The target was the sensory transduction regulator from Desulfatibacillum.

Target sequence: MAGSWNCVRTRDLLEDLGVSIVKEDVSRGLLVASDEANAIINMVFDCDGEVLIMEQIVSVVPENNTEEFFKRVLQINREILYGAFAVDINARVLLFRATHPFDRLTKYMIESSLRGLEQAMGLFGTELARFHSAAG

Starting nanobody, numbered sequentially: QVQLQESGGGLVQPGGSLRLSCAASGSIIILISMGWYRQAPGKQRELVAAIYIDGSADYADSVKGRFTISRDNAKNTVYLQMNSLKPEDTAVYYCTANEALAREPYWGQGTQVTVSS

Backbone model:
């Protein structure tokens, strides 16, 4: 029941921010939303629980120079205030991930994470992409 | 939530080929990856191949060069083309899918592949 109310709240906040809901799974408390002009591309919102989880697939991990790539991503994480880059369970997909407690959730907290991803991609996206173009 | 349906298993002679298919259905958010594991009698389940959203793939060393994984994102379907099959490829092959935010992968029921003369 709390997850249902949290999903409605999250949906309302996203709509107020002008972020479009693309898909929902009401039974699992999941929303997918996009604002492609601002780098939000199929971000998943997990509303089931006491913490909102925001997660977006950013890219795959490059096949070469992986150690250097991970080091750089960790350094970039020091520049991201309301989220961080992460990898999936197999360490093959780069994700952006942010969490916020529902108890004190505001639209500005959500917006800060969305802006954080957008700014990180603007500042570091090209640099990270170069890891794919080297020897492989 | 997400259901995986395998098909294409069967009995084949050594050196033969089979093509496995696995369709994902149900309420799907985003599939980060799909893949195949196999389990032979008395052995642990092992990764065979995985394919990611950009089409890149991982293969077990034992199948590299003989097996090819592919994905039809529009159909949420993954395929495993198995060529130059050997008796040691005999196993139950399980489709797996990793959905965004899921803590555990989804698994199919498995399909038997038997390589025997």
């Amino acid at each position: 029941m709390a997850g249902s109310w949290n999903c409605v709240r999250t949906r309302d906040l996203l709509e107020d921010l002008g972020v479009s809901i693309v898909k929902e799974d009401v039974s699992r408390g999941l929303l997918v939303a996009s604002d492609e002009a601002n780098a939000i591309i199929n971000m998943v919102f997990d509303c089931d629980g006491e913490v909102l989880i925001m997660e977006q697939i950013v890219s795959v991990v490059p096949e070469n120079n992986t150690e250097e790539f991970f080091k750089r991503v960790l350094q970039i994480n020091r520049e991201i205030l309301y989220g961080a880059f992460a990898v999936d369970i197999n360490a093959r997909v780069l994700l952006f991930r942010a969490t916020h407690p529902f108890d004190r959730l505001t639209k500005y907290m959500i917006e800060s994470s969305l802006r954080g991803l957008e700014q990180a991609m603007g500042l570091f996206g090209t640099e990270l992409a170069r890891f794919h173009s080297a020897a492989g | 939530q997400v259901q995986l349906q395998e098909s294409g298993g069967g009995l084949v002679q050594p050196g033969g080929s089979l093509r496995l298919s696995c369709a994902a259905s149900g309420s799907i958010i985003i599939l980060i990856s799909m893949g195949w594991y196999r389990q032979a009698p008395g052995k642990q389940r092992e990764l065979v191949a995985a394919i990611y959203i950009d089409g890149s793939a991982d293969y077990a060393d034992s199948v590299k060069g003989r097996f090819t994984i592919s994905r039809d994102n529009a159909k949420n379907t993954v395929y495993l083309q198995m060529n130059s099959l050997k008796p040691e490829d005999t196993a139950v092959y399980y489709c797996t899918a990793n959905e965004a935010l899921a803590r555990e992968p989804y698994w199919g029921q498995g399909t038997q592949v038997t390589v025997s003369s």

All structures and effects on binding here were computed, and none was measured.

## Variant 1: position 54

The predicted effect of Asp54Phe on binding was neutral, so the starting nanobody remained the working design. In CDR2, the aspartate had rested against target Val60, whereas the ring lay along target Ile57, Val58 and Ser59. Covering more surface brought no evident benefit.

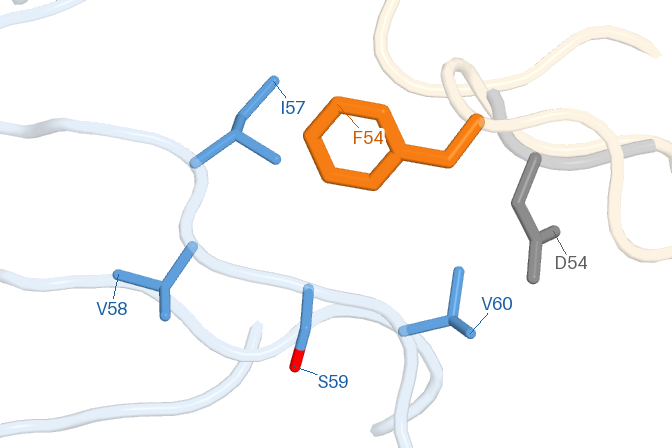
Asp54Phe, with the old side chain gray, the new one orange, and target Ile57, Val58, Ser59 and Val60 blue. Dashes in these pictures mark polar contacts in a single prediction; the text goes by what most predictions agree on, which may be fewer bonds.

## Variant 2: positions 52 and 54

In modelled binding, Tyr52Arg/Asp54Gln fell far short of the working design. The original CDR2 residues had touched target Arg92 and Val60, respectively, but the variant could not be placed reliably. Repulsion between the new arginine and target Arg92 is plausible, although neither change was tested alone.

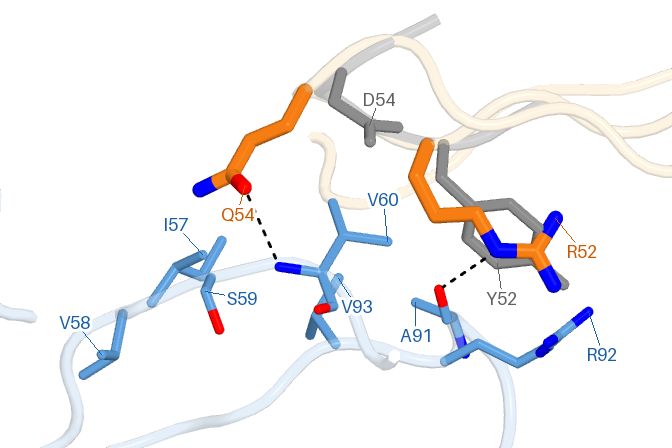
Tyr52Arg/Asp54Gln with target Ile57, Val60, Arg92 and Val93.

## Variant 3: position 31

Leu31Phe left predicted binding on par with the working design and was not kept. Neither side chain at this CDR1 position held a lasting target contact. The binder shifted, trading hydrogen bonds from its Ser27 and Ile28 for packing of Ile28 against target Lys23, Glu24 and Asp25.

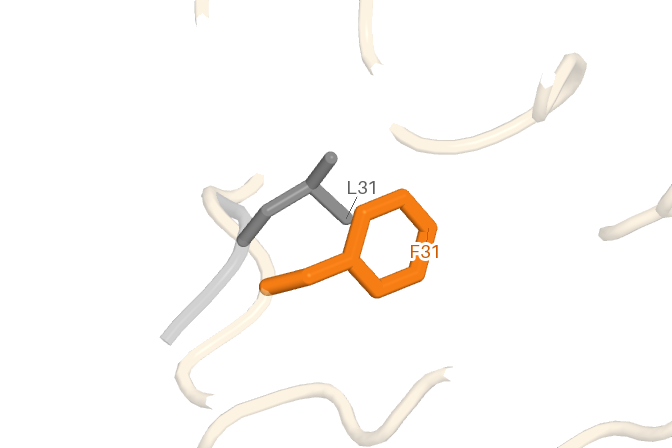
Leu31Phe, with no target residue near enough to draw.

## Variant 4: positions 32 and 98

Ile32Val/Asn98Leu was expected to bind more strongly and became the working design. In CDR1, valine preserved isoleucine's contacts with target Ile57 and Val93. In CDR3, asparagine had only grazed target Ile89 and Asn90, while leucine settled against target Asp88 and Ile89. Better nonpolar packing on that loop may explain the gain, but the two contributions were not separated.

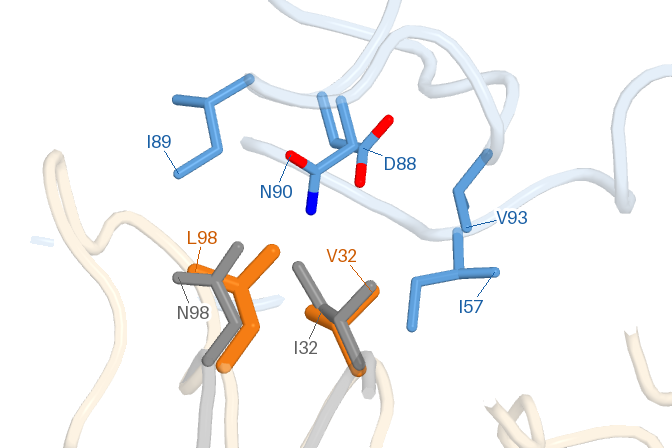
Ile32Val/Asn98Leu with target Ile57, Asp88, Ile89 and Val93.

## Variant 5: position 101

Carrying Leu101Trp, the binder formed a weaker predicted interaction than the working design. The CDR3 leucine had fitted against target Val44, Asp46 and Glu55. Tryptophan reached target Leu30 but lost Asp46, suggesting that a broad, rigid ring suited these strands less well.

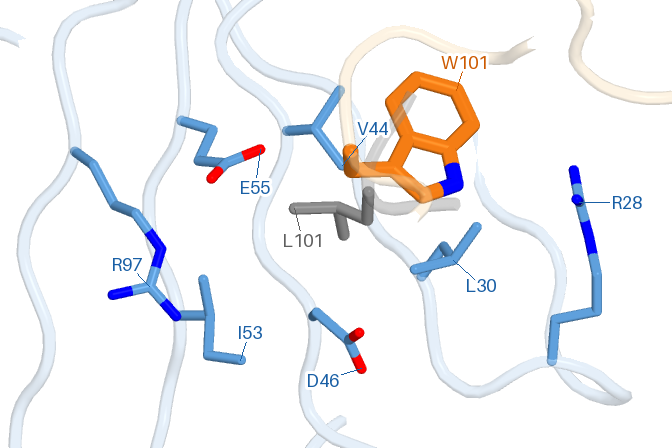
Leu101Trp with target Leu30, Val44, Asp46 and Glu55.

## Variant 6: positions 32 and 99

The computed effect of Val32Pro/Glu99Gly was a large reduction in binding. Binder Val32 had contacted target Ile57 and Val93, and Glu99 in CDR3 had formed a salt bridge with target Arg28. No trustworthy arrangement emerged for the variant. Proline restricts the backbone, while glycine loosens it and here removed a charge, so either could have been responsible.

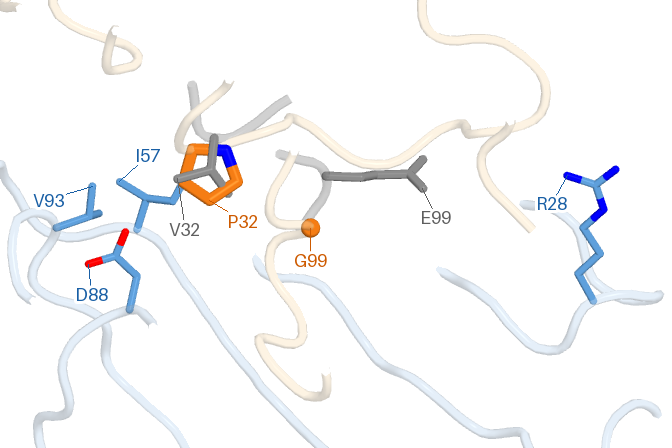
Val32Pro/Glu99Gly with target Arg28, Ile57, Asp88 and Val93.

## Variant 7: position 101

The predicted binding of Leu101Met paralleled that of the working design, and leucine stayed. Methionine retained the contacts with target Val44, Asp46 and Glu55 and added target Ile53. Its flexible nonpolar chain probably adapted to the site more readily than tryptophan had.

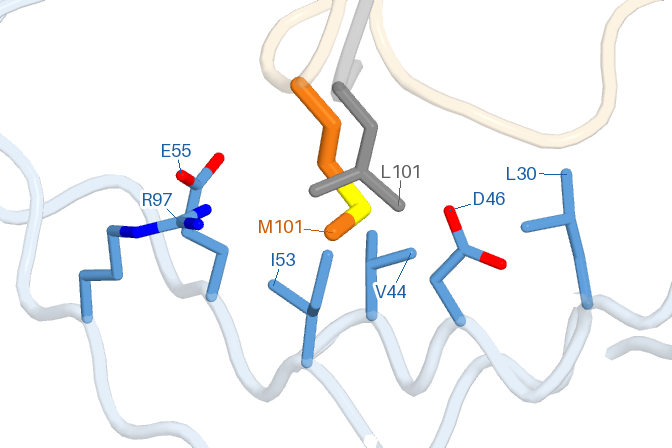
Leu101Met with target Val44, Asp46, Ile53 and Glu55.

## Variant 8: position 27

Ser27Met made the binder inferior to the working design in predicted binding. This CDR1 serine had made a hydrogen bond to target Asp25 and a backbone hydrogen bond to target Arg28. Methionine kept neither, and binder Val32 and Ile53 also lost touch with target Ile57. The small polar residue may have helped seat the wider interface.

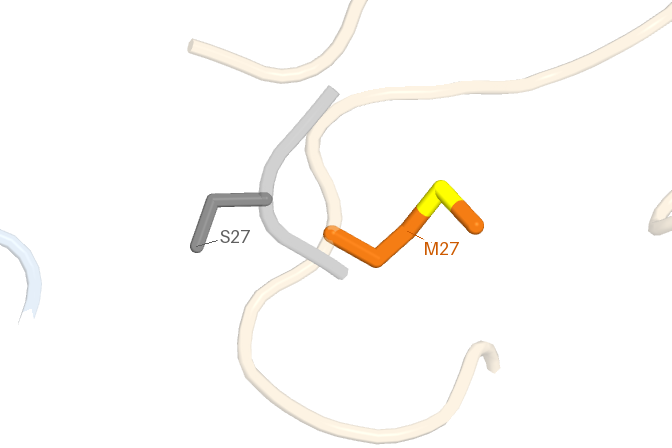
Ser27Met, with the old binder laid onto the new pose and no target residue close enough to show.

## Variant 9: position 58

For Asp58Gly, binding was expected to be weaker than the working design's. The CDR2 aspartate had formed a salt bridge with target Arg92 while lying near the like charge of target Glu63. Glycine removed both interactions, so the attraction had probably outweighed the repulsion, though added backbone flexibility could also have mattered.

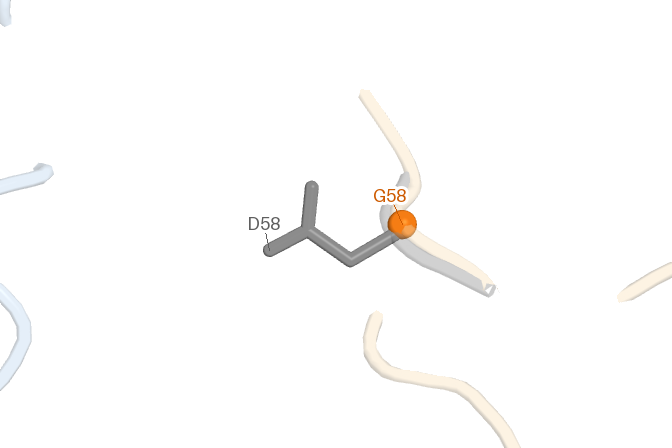
Asp58Gly, with the old binder superimposed on the new pose and no target residue within drawing range.

## Variant 10: position 52

With Tyr52Gln, the modelled interaction matched that of the working design, which kept its tyrosine. Glutamine still touched target Val60 and Val93 but no longer Arg92, and binder Ser56 gained contact with target Val60. An aromatic ring thus seemed dispensable here.

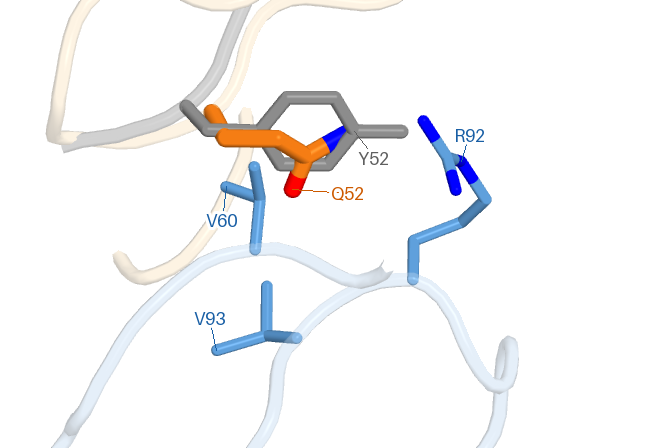
Tyr52Gln with target Val60, Arg92 and Val93.

## Variant 11: positions 29 and 101

The effect of Ile29Val/Leu101Phe was a steep drop in predicted binding. In CDR1, isoleucine had contacted target Lys23, Leu30 and Val32, whereas valine met target Leu30 and Val44. Phenylalanine in CDR3 exchanged target Asp46 for Leu30, just as tryptophan had. That resemblance cast suspicion on the ring, but the shorter CDR1 side chain could also have contributed.

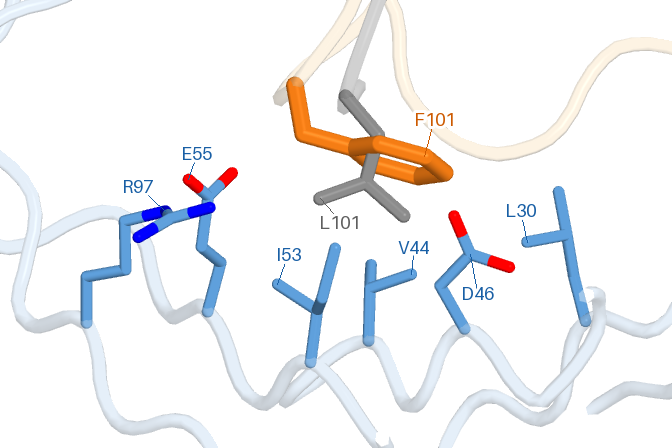
The Leu101Phe change with target Leu30, Val44, Asp46 and Glu55.

## Variant 12: position 53

Ile53Val outperformed the working design in computed binding and was carried forward alongside Ile32Val/Asn98Leu. Both side chains at this CDR2 position leaned on target Ile57. Valine is similarly branched and one carbon smaller, but the contacts did not explain its advantage.

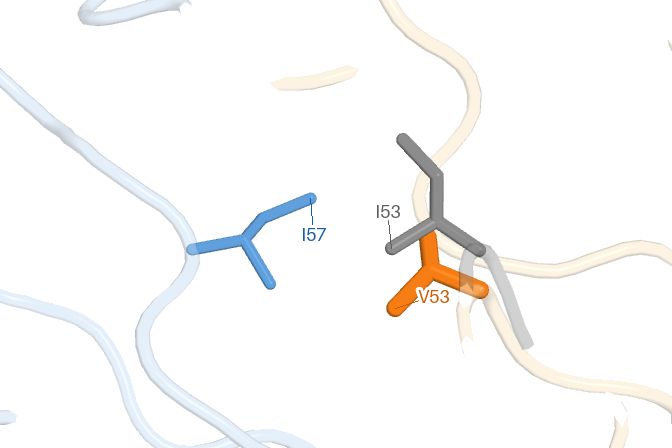
Ile53Val beside target Ile57.

## Variant 13: position 27

Ser27Phe was predicted to make the binder far inferior to the new working design. Like methionine, phenylalanine gave up the hydrogen bonds to target Asp25 and Arg28 and found no stable partner. Binder Ile29 also lost its packing on target Lys23, and binder Ile30 left target Val32 and Val44, suggesting that the disturbance spread along CDR1.

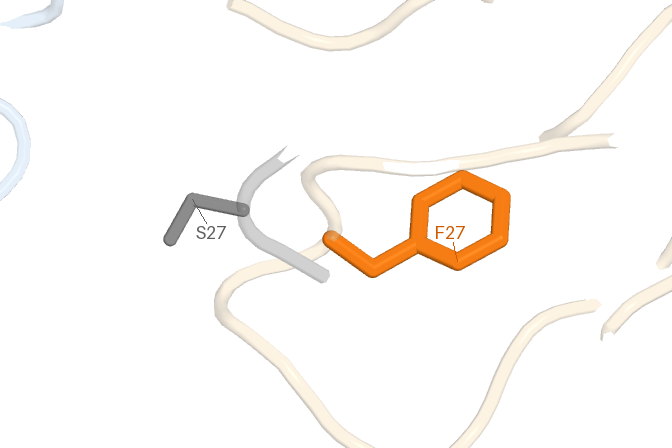
Ser27Phe, with the old binder overlaid on the new pose and no target residue near enough to appear.

## Variant 14: positions 27 and 52

For Ser27Thr/Tyr52Asp, expected binding was much weaker than the working design's. Threonine kept the backbone hydrogen bond to target Arg28 but touched target Asp25 without bonding to it. Aspartate gained a salt bridge with target Arg92 while abandoning target Val60 and Val93. The new charge pair apparently could not offset the losses, and either change may have dominated.

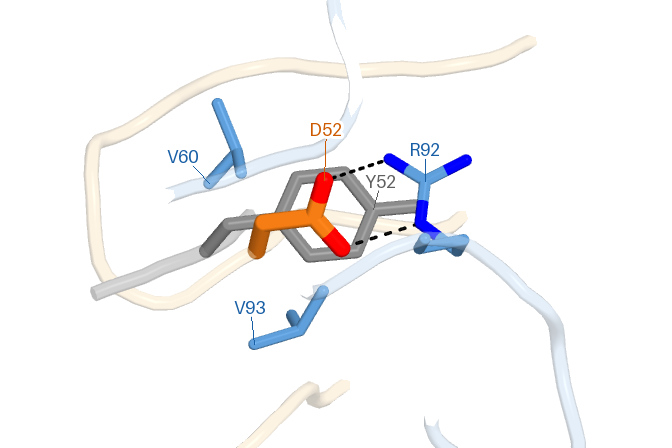
The Tyr52Asp change with target Val60, Arg92 and Val93.

## Variant 15: position 29

Carrying Ile29Phe, the binder formed a far weaker modelled interaction than the working design. Phenylalanine retained the backbone hydrogen bond to target Lys23 and the packing on target Lys23, Leu30 and Val32, and added target Asp25, Leu31 and Val44. These contacts did not explain the decline, though the ring may have crowded the site.

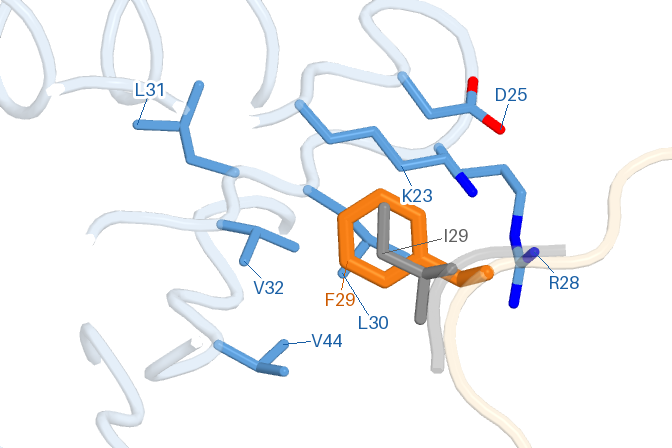
Ile29Phe with target Lys23, Asp25, Leu30, Val32 and Val44.

## Variant 16: position 30

Ile30Asn greatly reduced predicted binding relative to the working design. This CDR1 isoleucine had covered target Val32 and Val44. Asparagine instead formed a hydrogen bond to the backbone of target Asn42, and binder Ile29 lost its backbone bond to target Lys23. A polar amide was probably a poor replacement beside two valines.

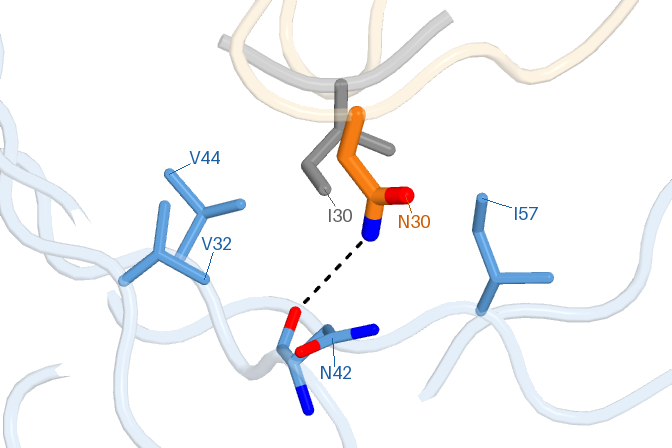
Ile30Asn with target Val32, Asn42, Val44 and Ile57.

## Variant 17: position 30

The computed binding of Ile30Val surpassed that of the working design, and the change was kept. Like isoleucine, valine rested on target Val32 and Val44, preserving the nonpolar contact that asparagine had lost. The unchanged partners did not reveal why the smaller residue did better.

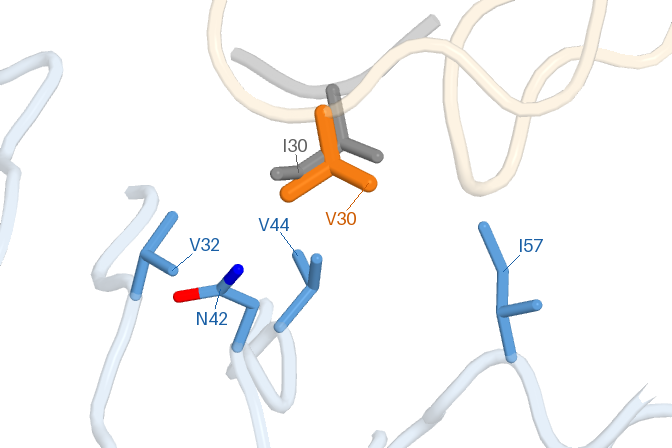
Ile30Val with target Val32, Asn42, Val44 and Ile57.

## Variant 18: positions 54 and 56

Asp54Tyr/Ser56Asn left the binder inferior to the working design in predicted affinity. Both original CDR2 residues had only brushed target Val60. Tyrosine lay along target Ile57, Val58 and Ser59, and asparagine pressed against target Val60. Meanwhile, binder Ile29, Val32 and Tyr52 lost packing on target Lys23, Ile57 and Val60, respectively. The local gains may have cost a better fit elsewhere, but neither change could be singled out.

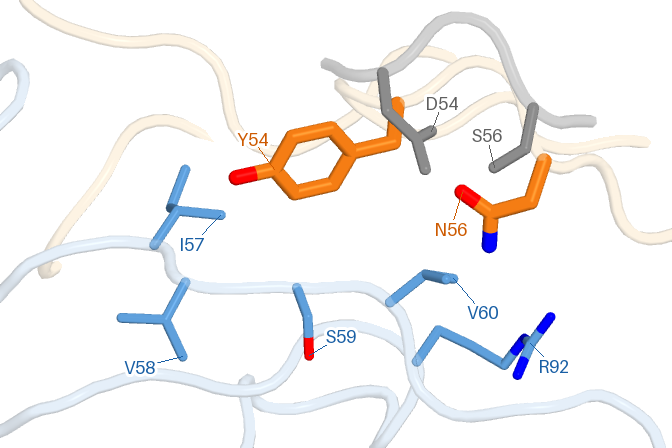
Asp54Tyr/Ser56Asn with target Ile57, Val58, Ser59 and Val60.

## What the predictions favor

The best design carried Ile30Val/Ile32Val/Ile53Val/Asn98Leu. It was predicted to bind far better than the starting nanobody, with a confidently modelled interface.

Final sequence: QVQLQESGGGLVQPGGSLRLSCAASGSIIVLVSMGWYRQAPGKQRELVAAIYVDGSADYADSVKGRFTISRDNAKNTVYLQMNSLKPEDTAVYYCTALEALAREPYWGQGTQVTVSS

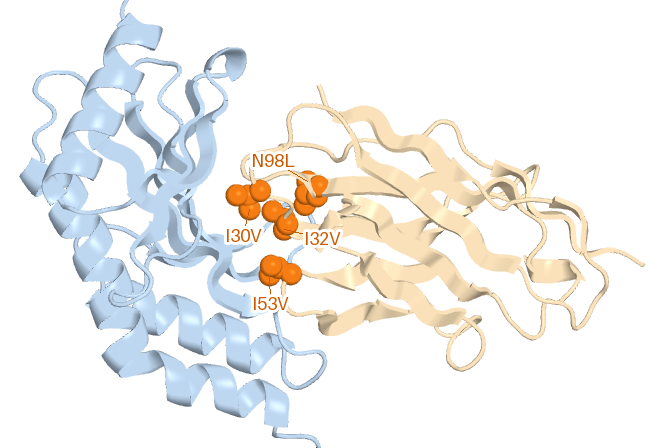
The whole final complex, with the target pale blue, the binder pale orange and the side chains that differ from the start as orange spheres.

The predictions favor modestly sized aliphatic side chains against the target's strands. Binder Ile29 and Val30 together covered target Lys23, Leu30, Val32 and Val44, while binder Val32 and Val53 shared target Ile57. Leucine or methionine at binder position 101 suited target Val44, Asp46 and Glu55. Binder Leu98 extended the packing to target Asp88 and Ile89, although its gain came jointly with Ile32Val.

Around this core, they favor keeping the polar anchors: binder Ser27 with target Asp25 and Arg28, the CDR1 backbone with target Lys23, and binder Asp58 with target Arg92. The salt bridge from binder Glu99 to target Arg28 also persisted, but was never tested alone. Binder position 52 accepted tyrosine or glutamine, both of which reached target Val60 and Val93.

On the binder, the predictions argue against bulky nonpolar residues at 27, aromatic rings at 29 and 101, asparagine at 30 and glycine at 58. Charge at 52, proline at 32 and glycine at 99 looked unfavorable only as parts of paired changes. Overall, they favor compact nonpolar packing with the polar anchors intact over larger side chains that simply touch more of the target.